Editing a minibinder against the flagellar protein FliJ

The target is the flagellar FliJ protein from Planctomycetota; the sequence shown may be one domain of it.

Target sequence: MLKFEWRLQKLLDLKLKQEQALRAELIAVTEQAVALRGQILMERTLLRQRLSEAERLPAVERMARQEFVLHYSQVTETAIRGMEQKLDQLEMVRRNKIQEILTVRKFRKGLEKLRARAQEEFELEQQRQDQKQTDDRNTIGYARRIMQPA

Starting binder sequence: MSVSEELFEDAVEQLNELYDEAIELFPEIPDDPEAIEEIKELRKKFLKKFRRFYKSSKKSGDISLEELMEEFFKINRGFARAATEVVLRALEK

Every structure and every binding outcome described here was computed from predicted interfaces, and none has been measured.

The first design carries L65F/M69L, two edits on the binder's third helix. In the starting binder, which is the first working design, Leu65 packs against the target's Thr45 and Leu46, and Met69 sits against the target's Leu41 and Met42. Here's the takeaway for L65F/M69L: predicted binding holds steady, and the working design stays as it was. Phe65 keeps both contacts and adds the target's Met42, while Leu69 keeps its two. The likely reason is that one greasy side chain has replaced another on a greasy patch.

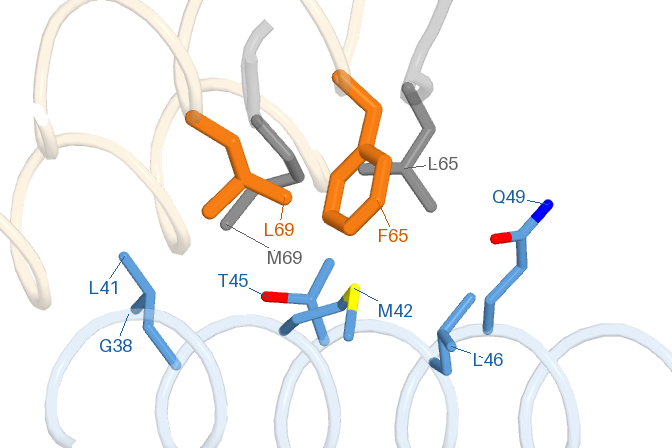
Close-up of L65F/M69L, with the old side chains in gray, the new ones in orange and the target's Gly38, Leu41, Met42, Thr45, Leu46 and Gln49 in blue. Here and below, any dashes link polar atoms that lie close in one sampled model; only those that persist from model to model count as bonds in the text.

The next design tries V3Y/L18Y on helix 1. Val3 has no steady contact with the target, and Leu18 only grazes the target's Arg37. With V3Y/L18Y, binding comes out about equal to the working design in the prediction, so neither edit is kept. Tyr3 still finds no partner. Tyr18 now lies against the target's Val34 and Arg37, as a larger aromatic ring can, but that extra contact brings no predicted gain.

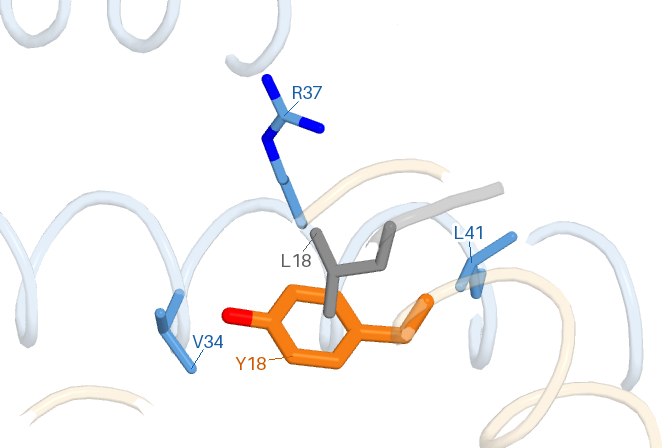
Close-up of L18Y on binder helix 1, with the target's Val34, Arg37 and Leu41.

E92I changes the end of helix 3, where the binder's Glu92 forms a salt bridge with the target's Arg23. If E92I is introduced, the predicted verdict for binding is no change, and the working design stands. Ile92 gives up the charge pairing but still packs against Arg23. That contact may make up for the lost salt bridge, which does not look essential here.

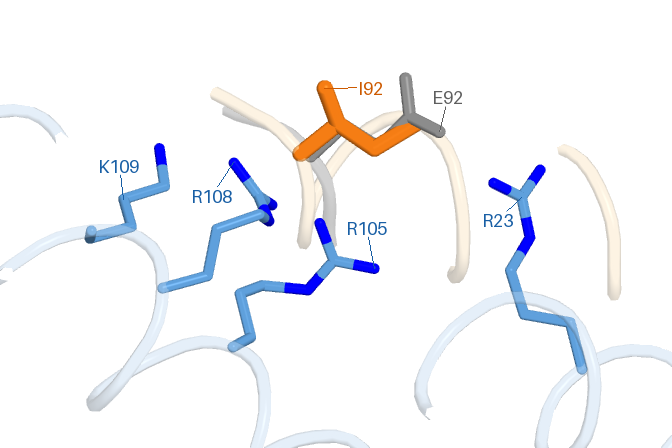
Close-up of E92I at the end of binder helix 3, with the target's Arg23, Arg105, Arg108 and Lys109.

F26W/T84D pairs an edit on helix 1 with one on helix 3. Phe26 has no steady target contact, and Thr84 rests on the target's Leu26 and Ile27. Curator note: with F26W/T84D in place, the binder is predicted to bind the target about as well as before, and the edits are set aside. Trp26 stays without a partner. Asp84 keeps Leu26, loses Ile27, and gains a hydrogen bond to the target's Thr30 and a salt bridge with its Arg94. The new polar contacts probably do no more than offset the lost greasy one.

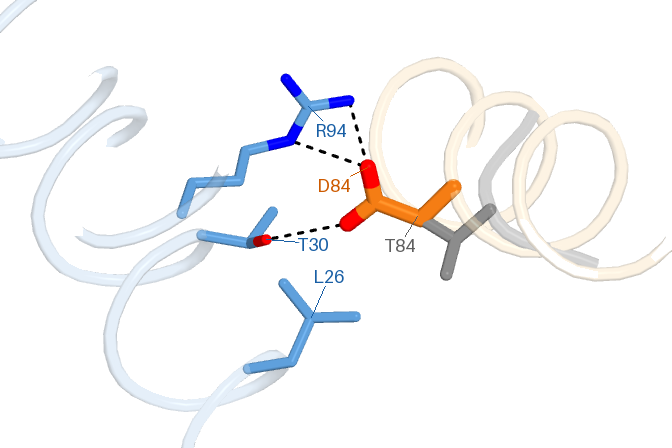
Close-up of T84D, with the old binder laid onto the new pose and the target's Leu26, Thr30 and Arg94.

L7I/E21Q alters two helix 1 positions. Leu7 packs on the target's Thr45, and Glu21 forms a salt bridge with the target's Arg37. One would expect the L7I/E21Q variant, compared with the working design, to bind the target just as tightly, so nothing is carried forward. Ile7 keeps the Thr45 contact, as a side chain of the same size and greasiness might. Gln21 has no charge, but it still reaches Arg37 through a hydrogen bond.

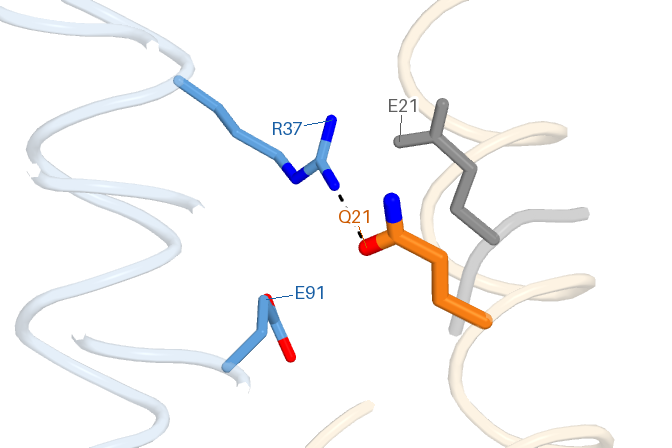
Close-up of E21Q on binder helix 1, with the target's Arg37 and Glu91.

L65M/K93M returns to Leu65, which touches the target's Thr45 and Leu46, and adds Lys93, whose backbone hydrogen-bonds to the target's Arg105 and Lys109. Here's the takeaway for L65M/K93M: predicted binding holds steady, and the working design is unchanged. This is despite real losses. Met65 has no steady contact, and Met93 merely brushes Lys109. Elsewhere the binder's Leu88 picks up the target's Ile101, which may compensate in part.

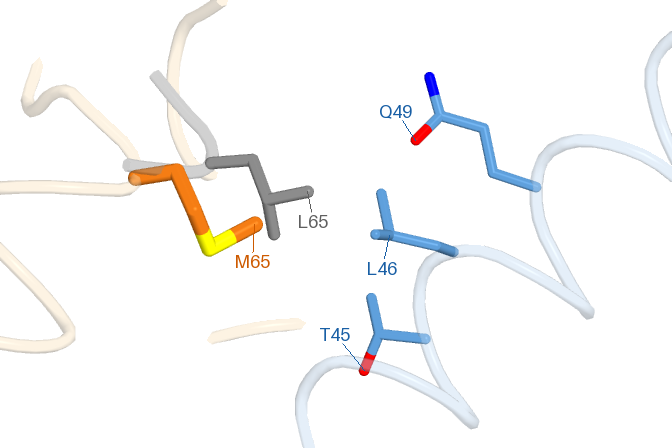
Close-up of L65M on binder helix 3, with the target's Thr45, Leu46 and Gln49.

D10M/E92K removes two negative charges. Asp10 pairs with the target's Arg48, and Glu92 with its Arg23. With D10M/E92K, binding is predicted to come out about equal to the working design, which therefore stays in place. Met10 only skims Arg48, and Lys92 touches nothing steadily, as expected of a positive side chain facing an arginine. The whole binder also shifts in its predicted pose, with Phe73 gaining the target's Gln39 and Met69 losing Leu41. The contacts alone do not explain why the outcome holds.

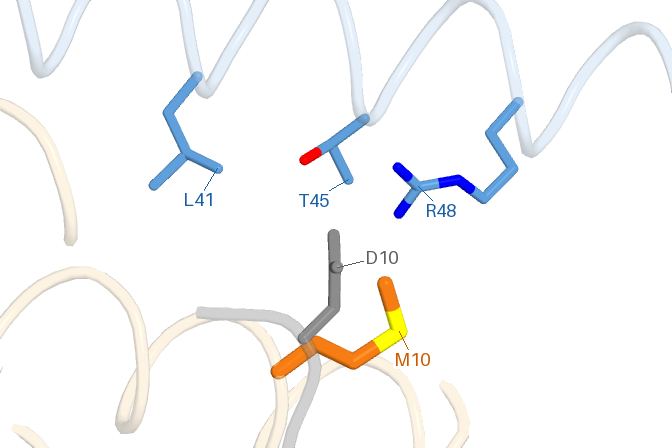
Close-up of D10M on binder helix 1, with the target's Leu41, Thr45 and Arg48.

R81G/E92D makes two changes on helix 3. Arg81 forms a salt bridge with the target's Glu31, and Glu92 with the target's Arg23. If R81G/E92D is introduced, the predicted verdict for binding is improvement, and both edits are carried into the working design. Gly81 touches nothing steadily. Asp92 keeps Arg23 and adds the target's Arg108, though it also sits near the like-charged Glu19. Elsewhere, Gln14 gains the target's Arg37 and Phe26 its Ile98, while Leu65 loses Leu46. Removing a positive charge from a binder that faces many arginines may help, but the two edits came together and neither can be credited alone.

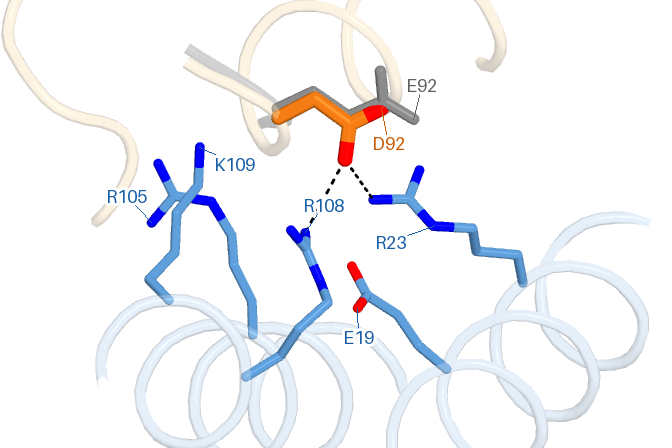
Close-up of E92D, with the target's Glu19, Arg23, Arg105, Arg108 and Lys109.

E21Q/A80I is built on that updated design. Glu21 now forms salt bridges with the target's Arg37 and Arg94, close to the like-charged Glu91, and Ala80 just grazes the target's Thr30 and Val34. Curator note: with E21Q/A80I in place, the binder is predicted to bind the target worse, and the working design is kept. Ile80 packs more fully on Thr30 and Val34, but Gln21 retains only a hydrogen bond to Arg37. Gln14 loses Arg37, and Asp92 loses Arg108. Weaker charge pairing is a plausible cause, though the two edits are not separated.

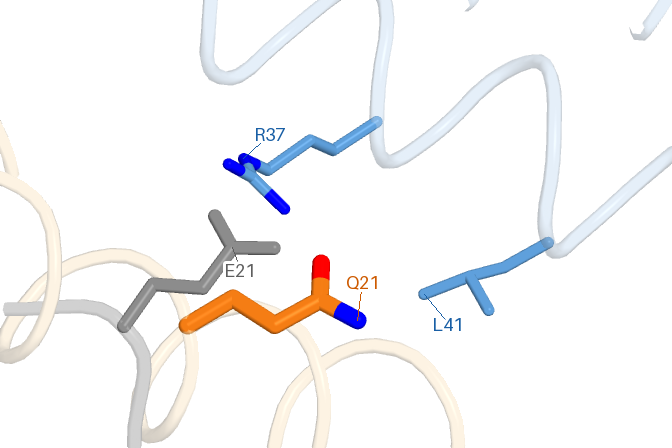
Close-up of E21Q, with the old binder laid onto the new pose and the target's Arg37 and Leu41.

N76G is a single edit in the middle of helix 3, where Asn76 lightly touches the target's Val34. One would expect the N76G variant, compared with the working design, to bind the target far more tightly, and it becomes the new working design. Gly76 itself touches Val34 no more than Asn76 did. The changes appear on helix 1, where Ala11 reaches the target's Leu41, Gln14 hydrogen-bonds to its Arg37, and Glu17 packs on that same arginine. Asp10 gives up Leu41, and Phe26 gives up Ile98. Less bulk at position 76 may let the binder settle differently, but the contacts do not account for so large a predicted gain.

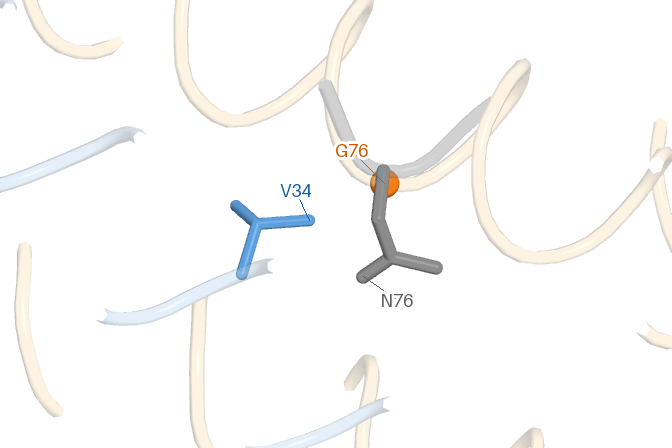
Close-up of N76G in binder helix 3, with the target's Val34.

V3I/L88F edits both long helices. Val3 barely meets the target's Gln49, and Leu88 packs on the target's Arg23 and Leu26. Here's the takeaway for V3I/L88F: predicted binding holds steady, and the working design remains. Ile3 now packs on the target's Arg48, and Phe88 adds Ile27 to its two contacts. Several charged helix 1 residues gain salt bridges, but Ala11, Phe73 and Thr84 each lose a greasy contact, so gains and losses may roughly cancel.

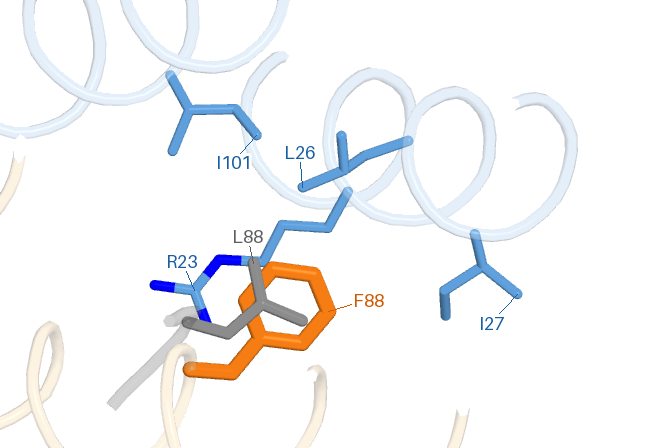
Close-up of L88F from the V3I/L88F design, with the target's Arg23, Leu26, Ile27 and Ile101.

L25S/M69L pairs one edit on each long helix. Leu25 packs on the target's Arg94 and Ile98, and Met69 on its Gly38, Leu41 and Met42. With L25S/M69L, binding is predicted to come out weaker than for the working design, which is retained. Leu69 keeps all three contacts. Ser25 hydrogen-bonds to Arg94 but no longer covers Ile98, and nearby Glu28 loses its hydrogen bond to the target's Gln99. Suspicion falls on the small, polar serine, although the pair was not split.

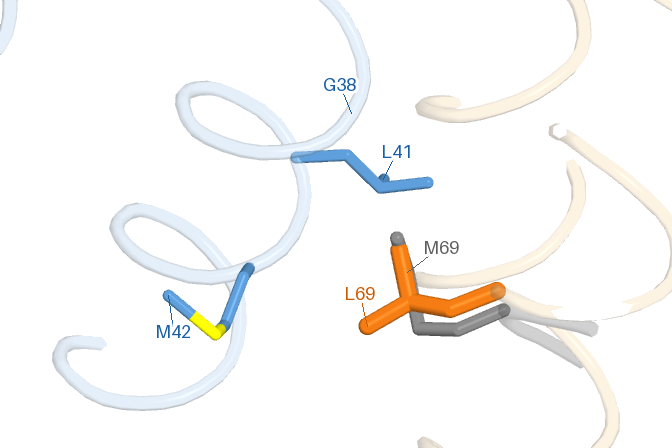
Close-up of M69L from the L25S/M69L design, with the target's Gly38, Leu41 and Met42.

E28S sits near the end of helix 1, where Glu28 hydrogen-bonds to the target's Gln99. If E28S is introduced, the predicted verdict for binding is no change, and the edit is not adopted. Ser28 still bonds to Gln99, now through its backbone, so this contact does not seem to need a charged side chain. Around it, Glu17 gains a salt bridge with the target's Arg37, while Leu7 loses Leu41.

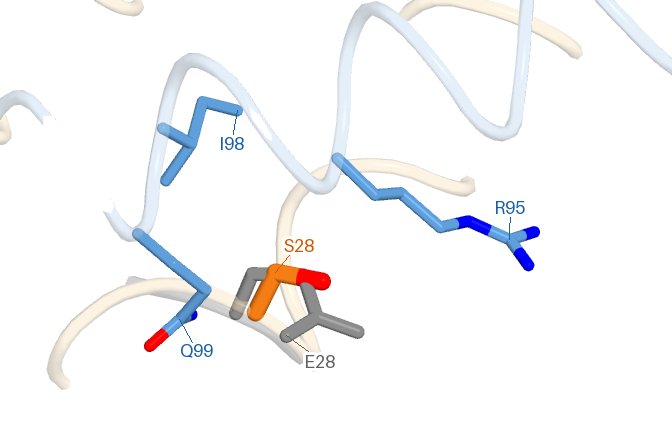
Close-up of E28S on binder helix 1, with the target's Arg95, Ile98 and Gln99.

L88F is now tried alone, again replacing a leucine that packs on the target's Arg23 and Leu26. Curator note: with L88F in place, the binder is predicted to bind the target about the same, and the leucine stays. Phe88 again adds Ile27, and Thr84 again lets go of Leu26. The larger ring may simply take over surface that its neighbor was covering.

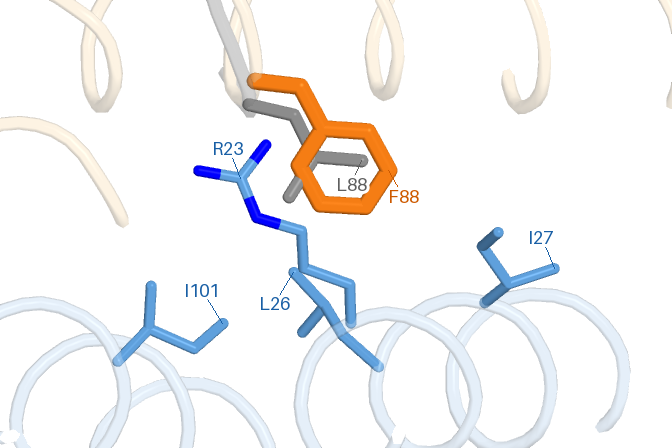
Close-up of L88F as a single edit, with the target's Arg23, Leu26, Ile27 and Ile101.

L18I revisits helix 1, where Leu18 packs on the target's Val34 and Arg37. One would expect the L18I variant, compared with the working design, to bind the target just as tightly, so the working design is unaltered. Ile18 holds Arg37 but drops Val34. Glu24 gains a salt bridge with the target's Arg95, which may balance the lost greasy contact.

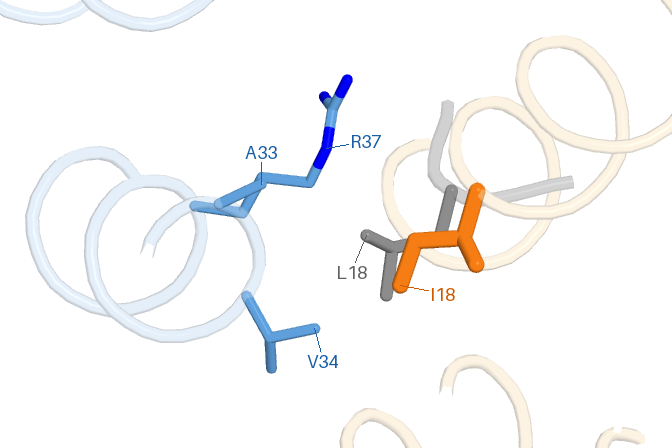
Close-up of L18I on binder helix 1, with the target's Ala33, Val34 and Arg37.

E21A tests Glu21 by itself; it forms salt bridges with the target's Arg37 and Arg94 and packs on Arg94. Here's the takeaway for E21A: predicted binding deteriorates, and the glutamate is kept. Ala21 only grazes the target's Glu91 and Arg94. With no other edit involved, the likely reason is the loss of a negative charge that two arginines were using.

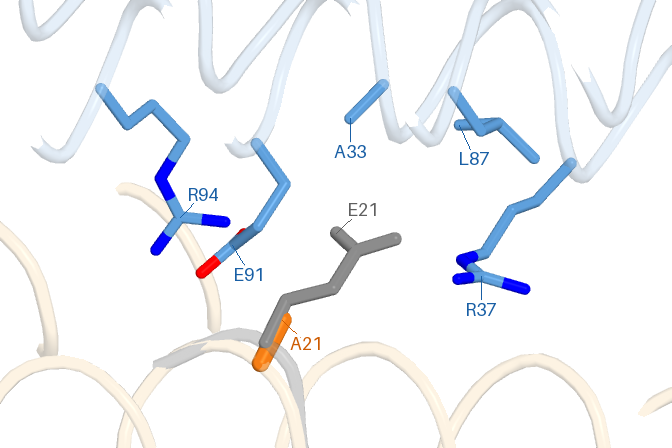
Close-up of E21A on binder helix 1, with the target's Ala33, Arg37, Leu87, Glu91 and Arg94.

E24D/L88F joins a shortened acid to the phenylalanine seen before. Glu24 lies near the target's like-charged Glu91, and Leu88 packs on the target's Arg23 and Leu26. With E24D/L88F, binding is predicted to come out about equal to the working design, which is left as it is. Asp24 remains close to Glu91, so that repulsion is not relieved, and Phe88 again adds Ile27 while Thr84 loses Leu26.

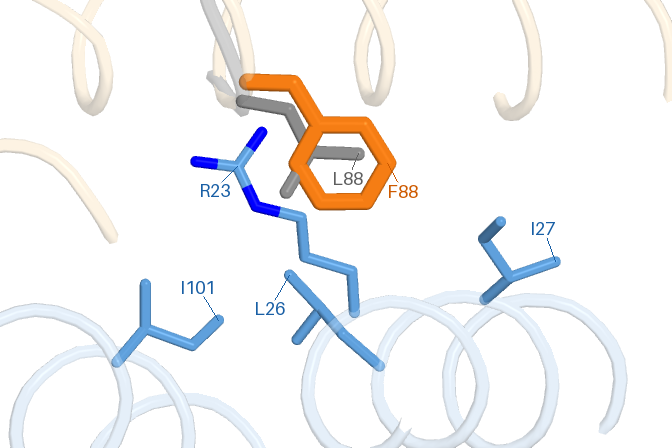
Close-up of L88F from the E24D/L88F design, with the target's Arg23, Leu26, Ile27 and Ile101.

The best design overall is therefore the starting binder with R81G, E92D and N76G, predicted to bind far better than the start.

Final binder sequence: MSVSEELFEDAVEQLNELYDEAIELFPEIPDDPEAIEEIKELRKKFLKKFRRFYKSSKKSGDISLEELMEEFFKIGRGFAGAATEVVLRALDK

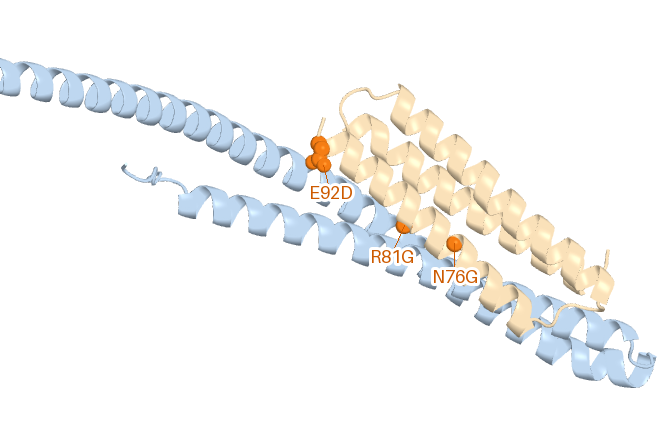
The whole final complex, with the target in pale blue, the binder in pale orange and the side chains that differ from the start as orange spheres.

What does this target want from a binder? The predictions favor two helices that combine a greasy face with well-placed negative charge. On helix 3, positions 65, 69, 72, 73, 88 and 91 carry greasy side chains against the target's Leu41, Met42, Val34, Leu26 and Ile98 region. Positions 69 and 88 tolerate a swap between greasy residues, while Phe72, Phe73 and Leu91 were never varied. On helix 1, position 18 accepts leucine, isoleucine or, in the earlier background, tyrosine. Position 25 probably should stay greasy, though its serine was tested only alongside M69L.

The clearest charge lesson is at position 21. Glutamate faces the target's Arg37 and Arg94, and alanine there is predicted to weaken binding. Glutamine fared worse beside A80I but made no difference beside L7I in the starting binder, so its cost is less certain. Acids at positions 10 and 92 also meet arginines, yet their replacements were tolerated in the starting binder, so they look helpful rather than indispensable.

Glycine at position 76 is strongly favored, for reasons the contacts leave open. Glycine at 81 with aspartate at 92 is favored as a pair. The main things to avoid are removing the negative charge at 21 and, more tentatively, putting a small polar residue at 25. Extra contact alone is a poor guide, since several edits that added it brought no predicted gain.